Student: What are we starting from?

Tutor: A nanobody against a glycohydrolase toxin TNT-related protein from Buchananella hordeovulneris, possibly one domain of it. All structures and binding effects here are computed, not measured.

Student: These are the sequences, numbered sequentially rather than by an antibody scheme.

Target: MEEVSVNWAPNRGLIPGTEQLFTRLADFTAAFGDIVDRVGHPGGRFFEVQVNGRPLTIGQRAIDPRRAVEPLYRYRIVDLPPGWAIRVGTIAPALGGRGGGTQIQILDQLGGAKTALALVDKGVLVSWPTSR

Nanobody: QVQLVESGGGLVQPGGSLRLSCAASGINFRASVMGWYRQAPGKQRELVARSFSVKYLNYADSVKGRFTISRDNDKSTVYLQMNSLKPEDTAVYYCNIASSDDEEDEPEYSWGQGTQVTVSS

A model of the two together, with the target as the first chain:
């Protein structure tokens, strides 16, 4: 008999003890810069921080390797409204990837993680034009 | 489907204490942001206390030092310990849980039905 575990990853797929919360944009950007990206469509709520202007590898993101063919969407964080927060953590190993990338979510006043679409609409993120 | 069960409200004299509980099911509780909000008659609902995680907590200025939010991830329950209660704390108190672990779509917010807290002599 096989018992299937719950679909949710332990600690949201993050290494325990690595969580940080930022309520001031300037503090976040001093630590991580202002460029984040996402593999996959902008209806998602998880972003990864770029290191030295470069996207993380699929392994550093610890996502399904089949997603390597999905488009990469890049954004600049330009505002953090009062009462909102950026939740940060280090990605744990999963799906054959070693992890180690920095993942974020942007949370509204109720703590809801907003999609890239909603964040662009709100003026929190500016979508990056197609790469040149 | 998220379900929230609130308890612990009631009538108490000024200076007294109450402990509110909100048990959640149908959600990845550890990943969720939880909070207590209150609404007095004729006023807008306002934040009382919010837990982003076990470690990161946020309080309204009017309740700092008197109220403590906590969570028990193993029981999927968030608590509000309310000490040194004042008449101005009289309100309906609501538990809110924001789901942030869905793969896609806008966050879902779940609200309890509310529990009355009345502080009067």
């Amino acid at each position: 008999m096989e018992e299937v575990s719950v679909n949710w990853a332990p600690n949201r797929g993050l290494i325990p003890g690595t969580e940080q919360l930022f309520t001031r944009l300037a503090d976040f950007t001093a630590a991580f810069g202002d460029i984040v990206d996402r593999v996959g469509h902008p209806g998602g709520r998880f972003f990864e921080v770029q290191v030295n202007g470069r996207p993380l590898t699929i392994g550093q993101r610890a996502i399904d390797p089949r997603r390597a063919v999905e488009p990469l969407y890049r954004y600049r964080i330009v505002d953090l409204p009062p009462g909102w927060a950026i939740r940060v953590g280090t990605i744990a190993p999963a799906l054959g990837g070693r992890g180690g990338g920095t993942q974020i979510q942007i949370l509204d006043q109720l703590g809801g993680a907003k999609t890239a679409l909603a964040l662009v609409d709100k003026g929190v993120l500016v979508s990056w034009p197609t790469s040149r | 489907q998220v379900q929230l069960v609130e308890s612990g409200g009631g009538l108490v004299q000024p200076g007294g204490s109450l402990r509110l509980s909100c048990a959640a099911s149908g959600i990845n509780f550890r990943a969720s942001v939880m909070g207590w909000y209150r609404q007095a008659p004729g006023k807008q609902r306002e934040l009382v206390a919010r837990s982003f995680s076990v470690k990161y907590l946020n309080y309204a200025d009017s309740v700092k030092g008197r109220f403590t939010i906590s969570r028990d991830n193993d029981k999927s329950t968030v608590y509000l310990q309310m000490n040194s209660l004042k008449p101005e704390d009289t309100a309906v108190y609501y538990c809110n849980i924001a789901s942030s672990d869905d793969e896609e779509d806008e966050p879902e917010y779940s609200w309890g039905q509310g529990t009355q807290v009345t502080v009067s002599s």

How does it sit?

Tutor: In CDR2, Phe52 and Tyr56 lie against target strands around Leu21. Binder Val33, Tyr37, Ala98, Tyr109 and Trp111 gather around the target's Leu110–Gly112 loop, while CDR3's acidic stretch reaches target Trp8, His41 and Arg45.

Student: What happens with N28L, Y56D and E106I?

Tutor: Asn28 touches target Trp8, Glu106 grazes Arg45, and Tyr56 covers target Glu19, Gln20 and Leu21, hydrogen-bonding to Glu19's backbone. The candidate is a poorer predicted binder, with no reliable placement. Aspartate may be repelled by Glu19, though any of the mutations could be responsible.

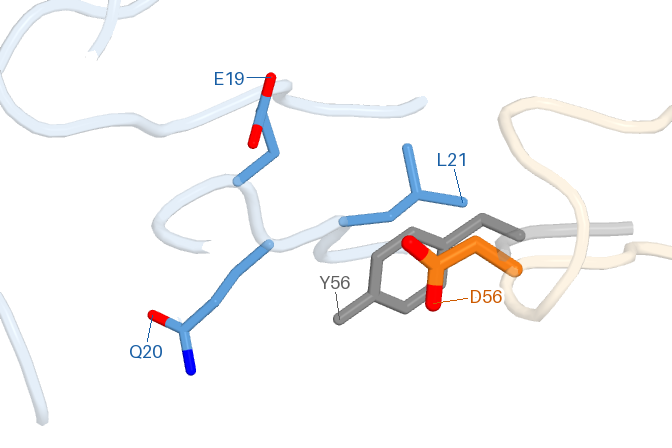
Y56D beside target Glu19, Gln20 and Leu21, with the old side chain gray, the new one orange and target residues blue. In every panel, a dashed line is a polar contact in that particular model; the text goes by what most predictions agree on, which may be fewer bonds.

Student: And V33F, S53Y and Y109W?

Tutor: Val33 rests on target Gly111, and Ser53 hydrogen-bonds to Glu19. Tyr109 bonds to target Asp108 and lies over Leu110 and Gly112. This is a much poorer predicted binder, without a dependable pose. Three larger side chains may crowd the interface.

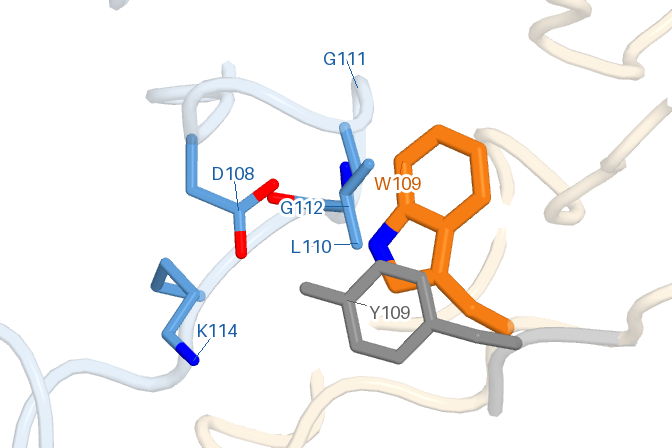
Y109W, overlaid on the earlier pose, near target Asp108, Leu110 and Gly112.

Student: What about D102P alone?

Tutor: Asp102 leans on target Arg45. The mutation gives a better predicted binder, which becomes the current lead. Pro102 keeps that contact as the pose shifts. Binder Asp101 gains a salt bridge to Arg45 and packing on Phe46, and Tyr109 bonds to target Lys114, while Ala31 and Ser100 lose their bonds to target Arg87. Proline restricts the backbone and may steady CDR3.

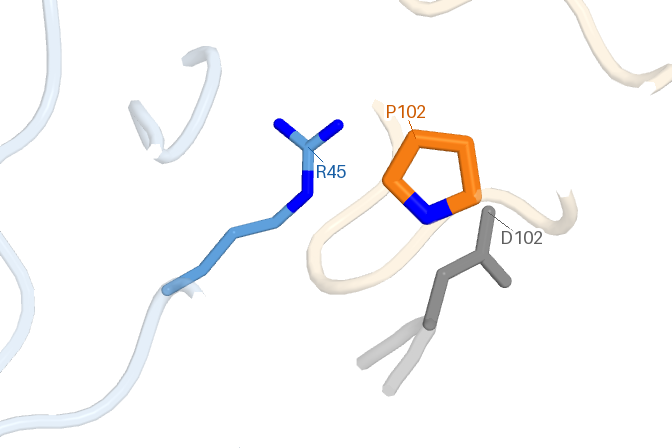
D102P beside target Arg45.

Student: Suppose we add A31Y, F52M and S100Y?

Tutor: Ala31 touches target Trp8, Phe52 contacts Leu21, Ala85 and Leu107, and Ser100's backbone bonds to target Gln105. The result is a far poorer predicted binder that cannot be placed confidently. Perhaps tyrosines overfill the spaces of two small residues.

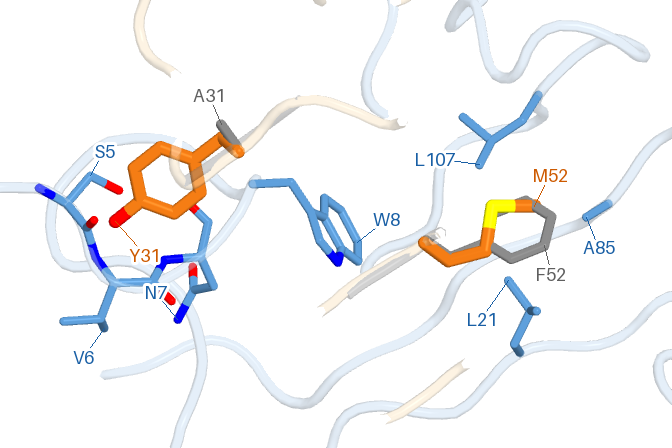
F52M and A31Y, overlaid on the earlier pose, near target Trp8, Leu21, Ala85 and Leu107.

Student: How do A31D, V33A and R50Q fare?

Tutor: Ala31 and Val33 meet target Trp8 and Gly111, and Arg50 bonds to the backbone of target Gln109. Together the mutations make a much poorer predicted binder, its position uncertain. Shortening residues 33 and 50 might loosen the hold on that target loop.

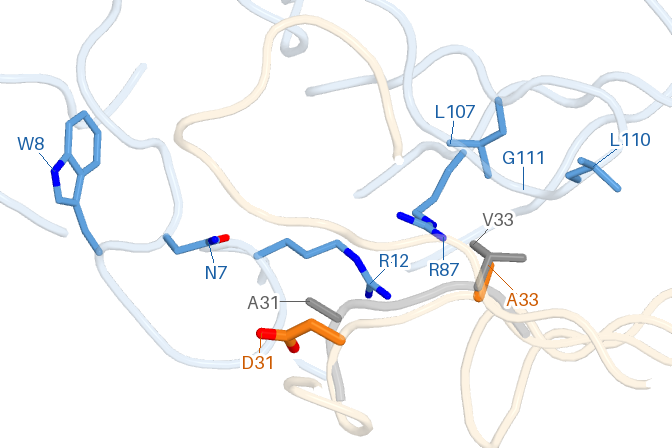
A31D and V33A near target Trp8, Arg12 and Gly111.

Student: What of Y56W, S100V and D101R?

Tutor: Tyr56 covers target residues 19–21, Ser100 bonds to Gln105, and Asp101 pairs with target Arg45 and touches Phe46. This candidate is a far poorer predicted binder, and no clear pose emerges. Replacing the acid with arginine plausibly turns attraction to Arg45 into repulsion.

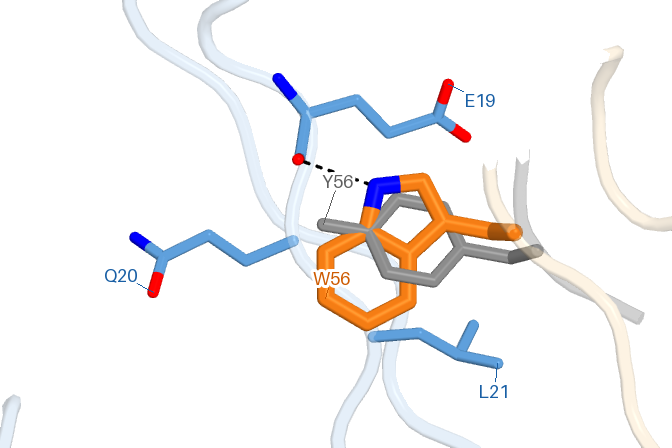
Y56W beside target Glu19, Gln20 and Leu21.

Student: And V33N, E108D and Y109F?

Tutor: Val33 sits on target Gly111. Binder Glu108 forms salt bridges with target Arg45 and Lys114, close to the like-charged target Asp108. Tyr109 bonds to that aspartate and Lys114. We get a much poorer predicted binder with no trustworthy pose. Phenylalanine lacks tyrosine's hydrogen-bonding hydroxyl, which may contribute.

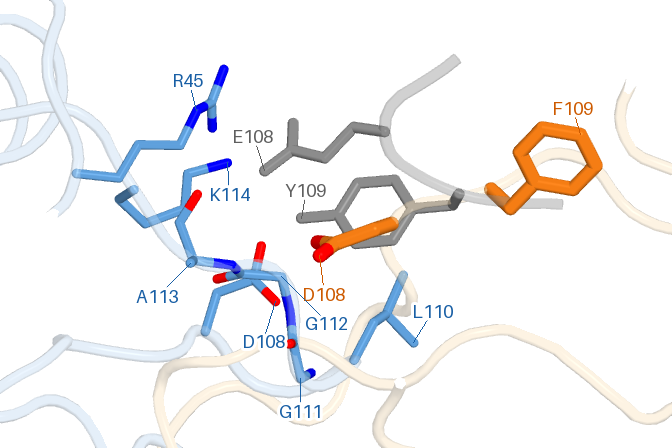
Y109F and E108D, overlaid on the earlier pose, near target Arg45, Asp108 and Lys114.

Student: What if E108D comes with N28T and R30I?

Tutor: Glu108 has its salt bridges, Asn28 has no stable contact, and Arg30 touches target Val4. That combination is a far poorer predicted binder. The pose shifts, Thr28 meets target Trp8 and Ile30 loses contact. The new aspartate keeps both salt bridges, so contacts hardly explain so large a drop.

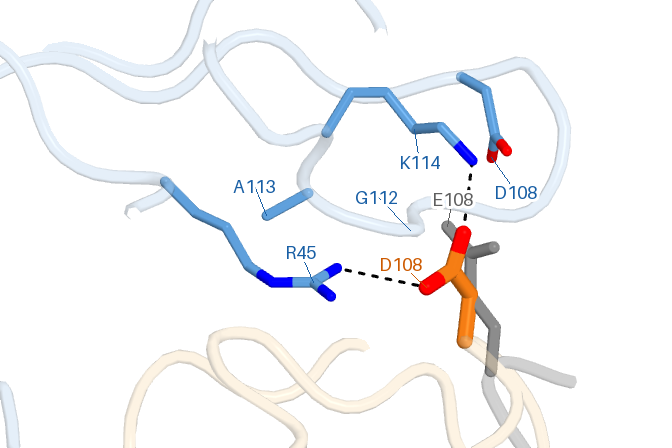
E108D near target Arg45, Asp108 and Lys114.

Student: How about N28I, S53L and Y109F?

Tutor: Asn28 makes no lasting contact, Ser53 brushes target Glu19, and Tyr109 bonds to target Asp108 and Lys114. Here we have a much poorer predicted binder, with unresolved placement. The missing hydroxyl is again a suspect, though never tested alone.

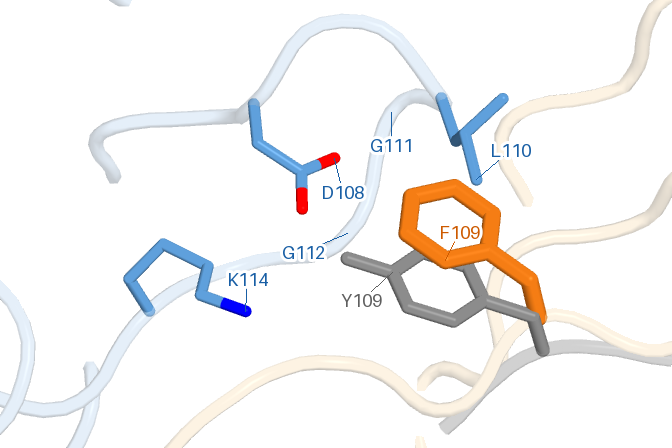
Y109F, overlaid on the earlier pose, near target Asp108, Leu110 and Lys114.

Student: What does E108Y do by itself?

Tutor: Glu108 bridges target Arg45 and Lys114. With tyrosine, the nanobody is a far poorer predicted binder and has no credible pose. This lead probably depends on those salt bridges, which a neutral ring cannot form.

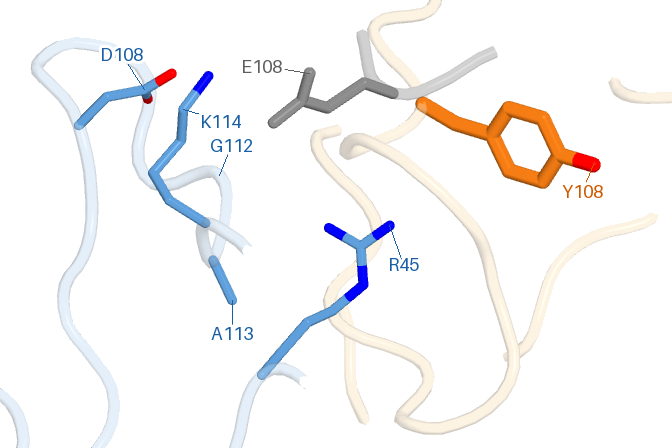
E108Y near target Arg45 and Lys114.

Student: And R50L, D101P and Y109D?

Tutor: Arg50 bonds to target Gln109's backbone, Asp101 pairs with Arg45, and Tyr109 bonds to target Asp108 and Lys114. A much poorer predicted binder results, again without a secure placement. Losing these polar links while putting an acid near target Asp108 could explain it.

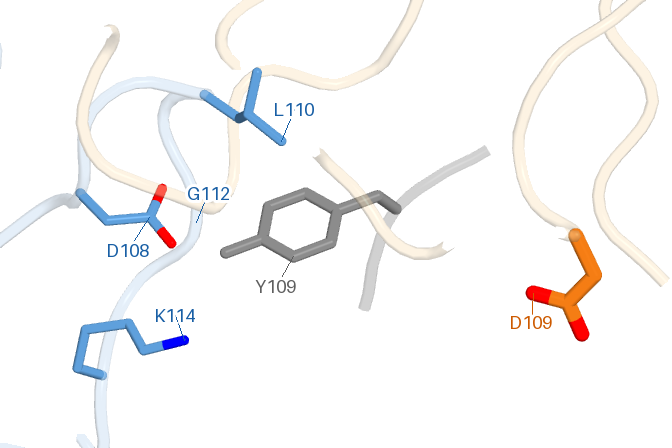
Y109D, overlaid on the earlier pose, near target Asp108, Leu110 and Lys114.

Student: What happens with G26S, Y56L and D101L?

Tutor: Gly26 has no steady contact, Tyr56 covers target residues 19–21, and Asp101 engages Arg45 and Phe46. The candidate is a better predicted binder and takes over as the current lead. Ser26 stays clear, Leu56 contacts target Gln20 and Leu21, and Leu101 only skims Arg45. The pose shifts, and binder Tyr37, Arg50 and Ser100 gain bonds to the backbones of target Gln109, Gly83 and Ala113, respectively. Contacts from Phe52 to Ala85, Ser100 to Gln105 and Pro102 to Arg45 disappear. The new seating may outweigh the lost salt bridge, but no single mutation can be credited.

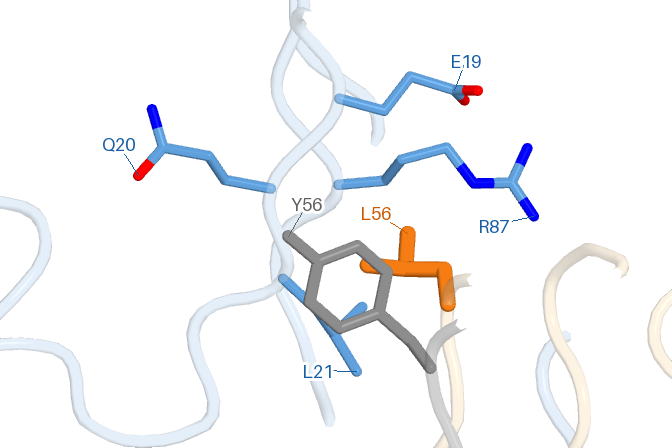
Y56L near target Glu19, Gln20, Leu21 and Arg87.

Student: What about F52I, E104Y and E108Y on that background?

Tutor: Phe52 touches target Leu21 and Leu107, its backbone bonding to Arg12. Glu104's backbone bonds to target Arg45, and Glu108 now lacks steady contacts. This is a better predicted binder, so all three carry forward. Ile52 fits against target Leu21, Arg87 and Leu107. Tyr104 contacts target His41, Gly43 and Leu117, bonding to His41 and, backbone to backbone, Gly43. Binder Ser26 and Ile27 also engage target Glu3. The added contacts may explain the gain. Tyr108 makes none, and is probably tolerated because the glutamate's salt bridges are already gone.

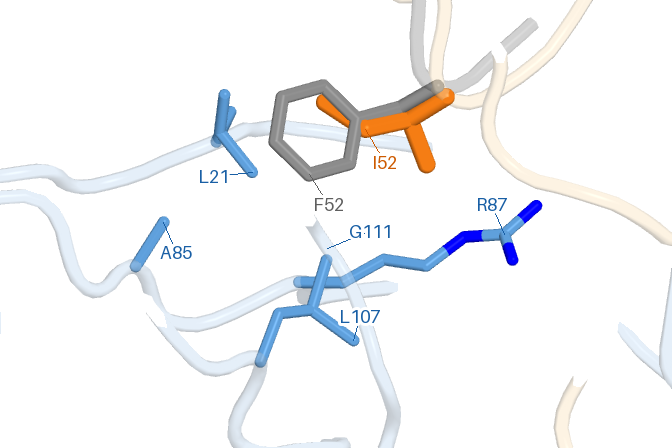
F52I near target Leu21, Arg87 and Leu107.

Student: And S100W, Y104S and D105H?

Tutor: Ser100 bonds to target Ala113's backbone, Tyr104 lies against His41, Gly43 and Leu117, and Asp105's backbone bonds to target Arg45. These yield a poorer predicted binder. Trp100 reaches Arg45, but Ser104 loses contact, His105 only grazes target Gly43 and Thr115, and Ser26 and Ile27 release Glu3. Removing the ring at 104 is one likely cost.

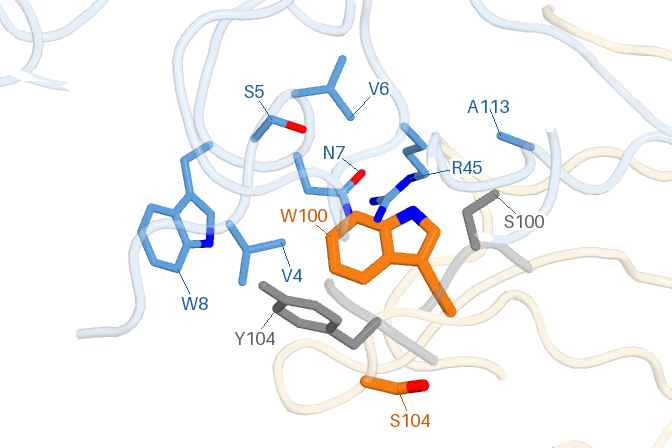
S100W and Y104S near target Val6, Trp8, Arg45 and Ala113.

Student: How does L56I compare?

Tutor: Leu56 now contacts target Glu19, Gln20, Leu21 and Arg87. The isoleucine version is a poorer predicted binder. It keeps only Glu19 and Leu21, and binder Asn28 loses a bond to target Glu3. Branching nearer the backbone apparently fits this surface less well.

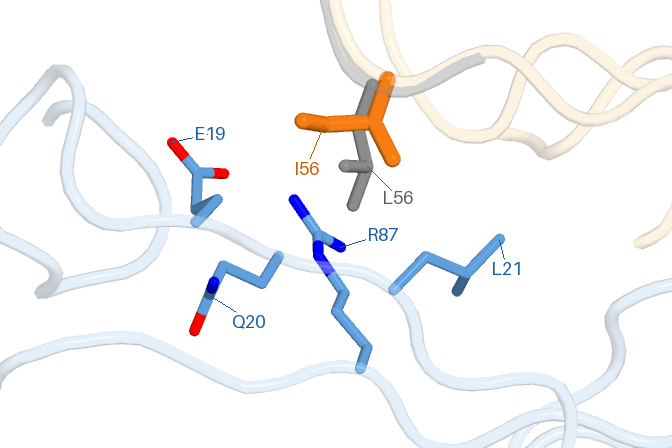
L56I near target Glu19, Gln20, Leu21 and Arg87.

Student: What of R50Y, I52M and P107S?

Tutor: Arg50 bonds to the backbones of target Gly83, Asp108 and Gln109. Ile52 touches target Leu21, Arg87 and Leu107, and Pro107 rests on Gly112 and Lys114. The outcome is a far poorer predicted binder with no convincing pose. Tyrosine probably cannot reproduce arginine's fan of hydrogen bonds, though the other mutations may matter too.

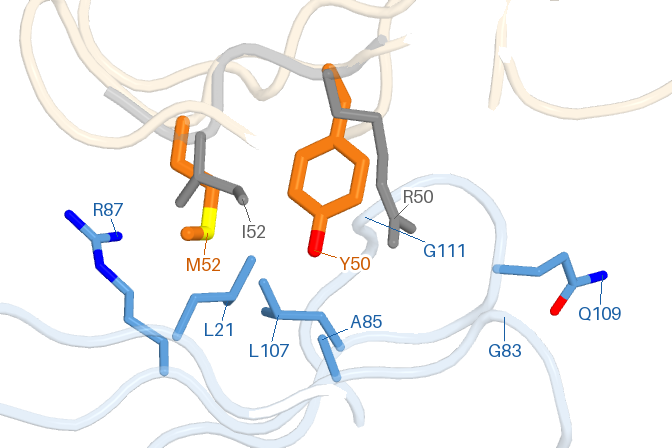
I52M and R50Y, overlaid on the earlier pose, near target Leu21, Gly83, Leu107 and Gln109.

Student: And L101I, E103R and P107N?

Tutor: Leu101's backbone bonds to target Arg45. Glu103 pairs with target Arg38 and contacts His41 and Gly44, while Pro107 touches Gly112 and Lys114. This is about as good a predicted binder, and the current lead stays. Ile101 keeps its bond and adds target Val6, while Asn107 bonds to Arg45 and Ala113's backbone. Arg103 loses contact, as do binder Asp105 with Arg45 and Glu106 with Lys114. Gains and losses may cancel.

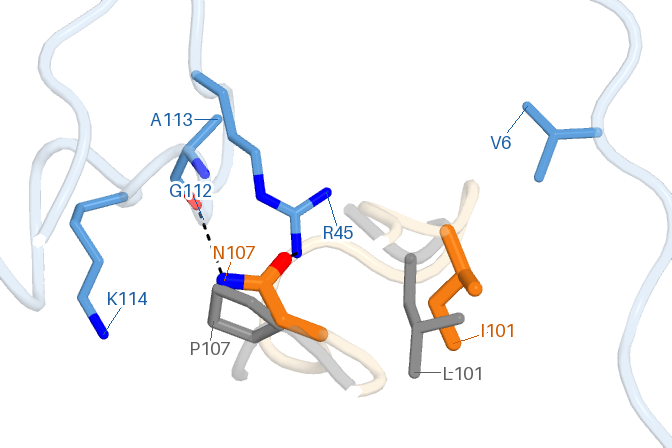
P107N and L101I near target Val6, Arg45, Gly112 and Ala113.

Student: Which design comes out best?

Tutor: The one carrying G26S, F52I, Y56L, D101L, D102P, E104Y and E108Y. It is a far better predicted binder than the start, with a moderately confident modelled interface.

Its sequence: QVQLVESGGGLVQPGGSLRLSCAASSINFRASVMGWYRQAPGKQRELVARSISVKLLNYADSVKGRFTISRDNDKSTVYLQMNSLKPEDTAVYYCNIASSLPEYDEPYYSWGQGTQVTVSS

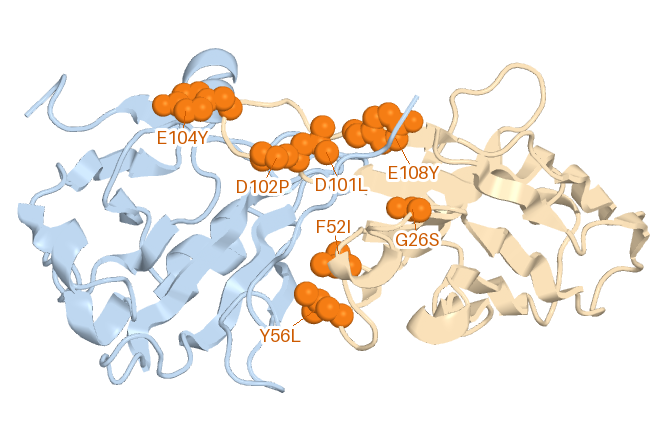
The final complex, with target pale blue, binder pale orange and changed side chains as orange spheres.

Student: So what does this target want?

Tutor: The predictions favor aliphatic residues over target Leu21, with isoleucine at binder position 52 and leucine rather than isoleucine at 56. They favor proline at 102 and tyrosine at 104, against target His41 and Leu117, while CDR3's backbone bonds to Arg45 and CDR1 holds target Glu3. Around target residues 108–112, they favor keeping binder Val33, Arg50 and Tyr109. Every candidate changing one of those is a much poorer predicted binder, although always with other mutations present. Avoid crowding that loop, and avoid removing an acid without checking its partners, since what position 108 tolerates appears to depend on the pose.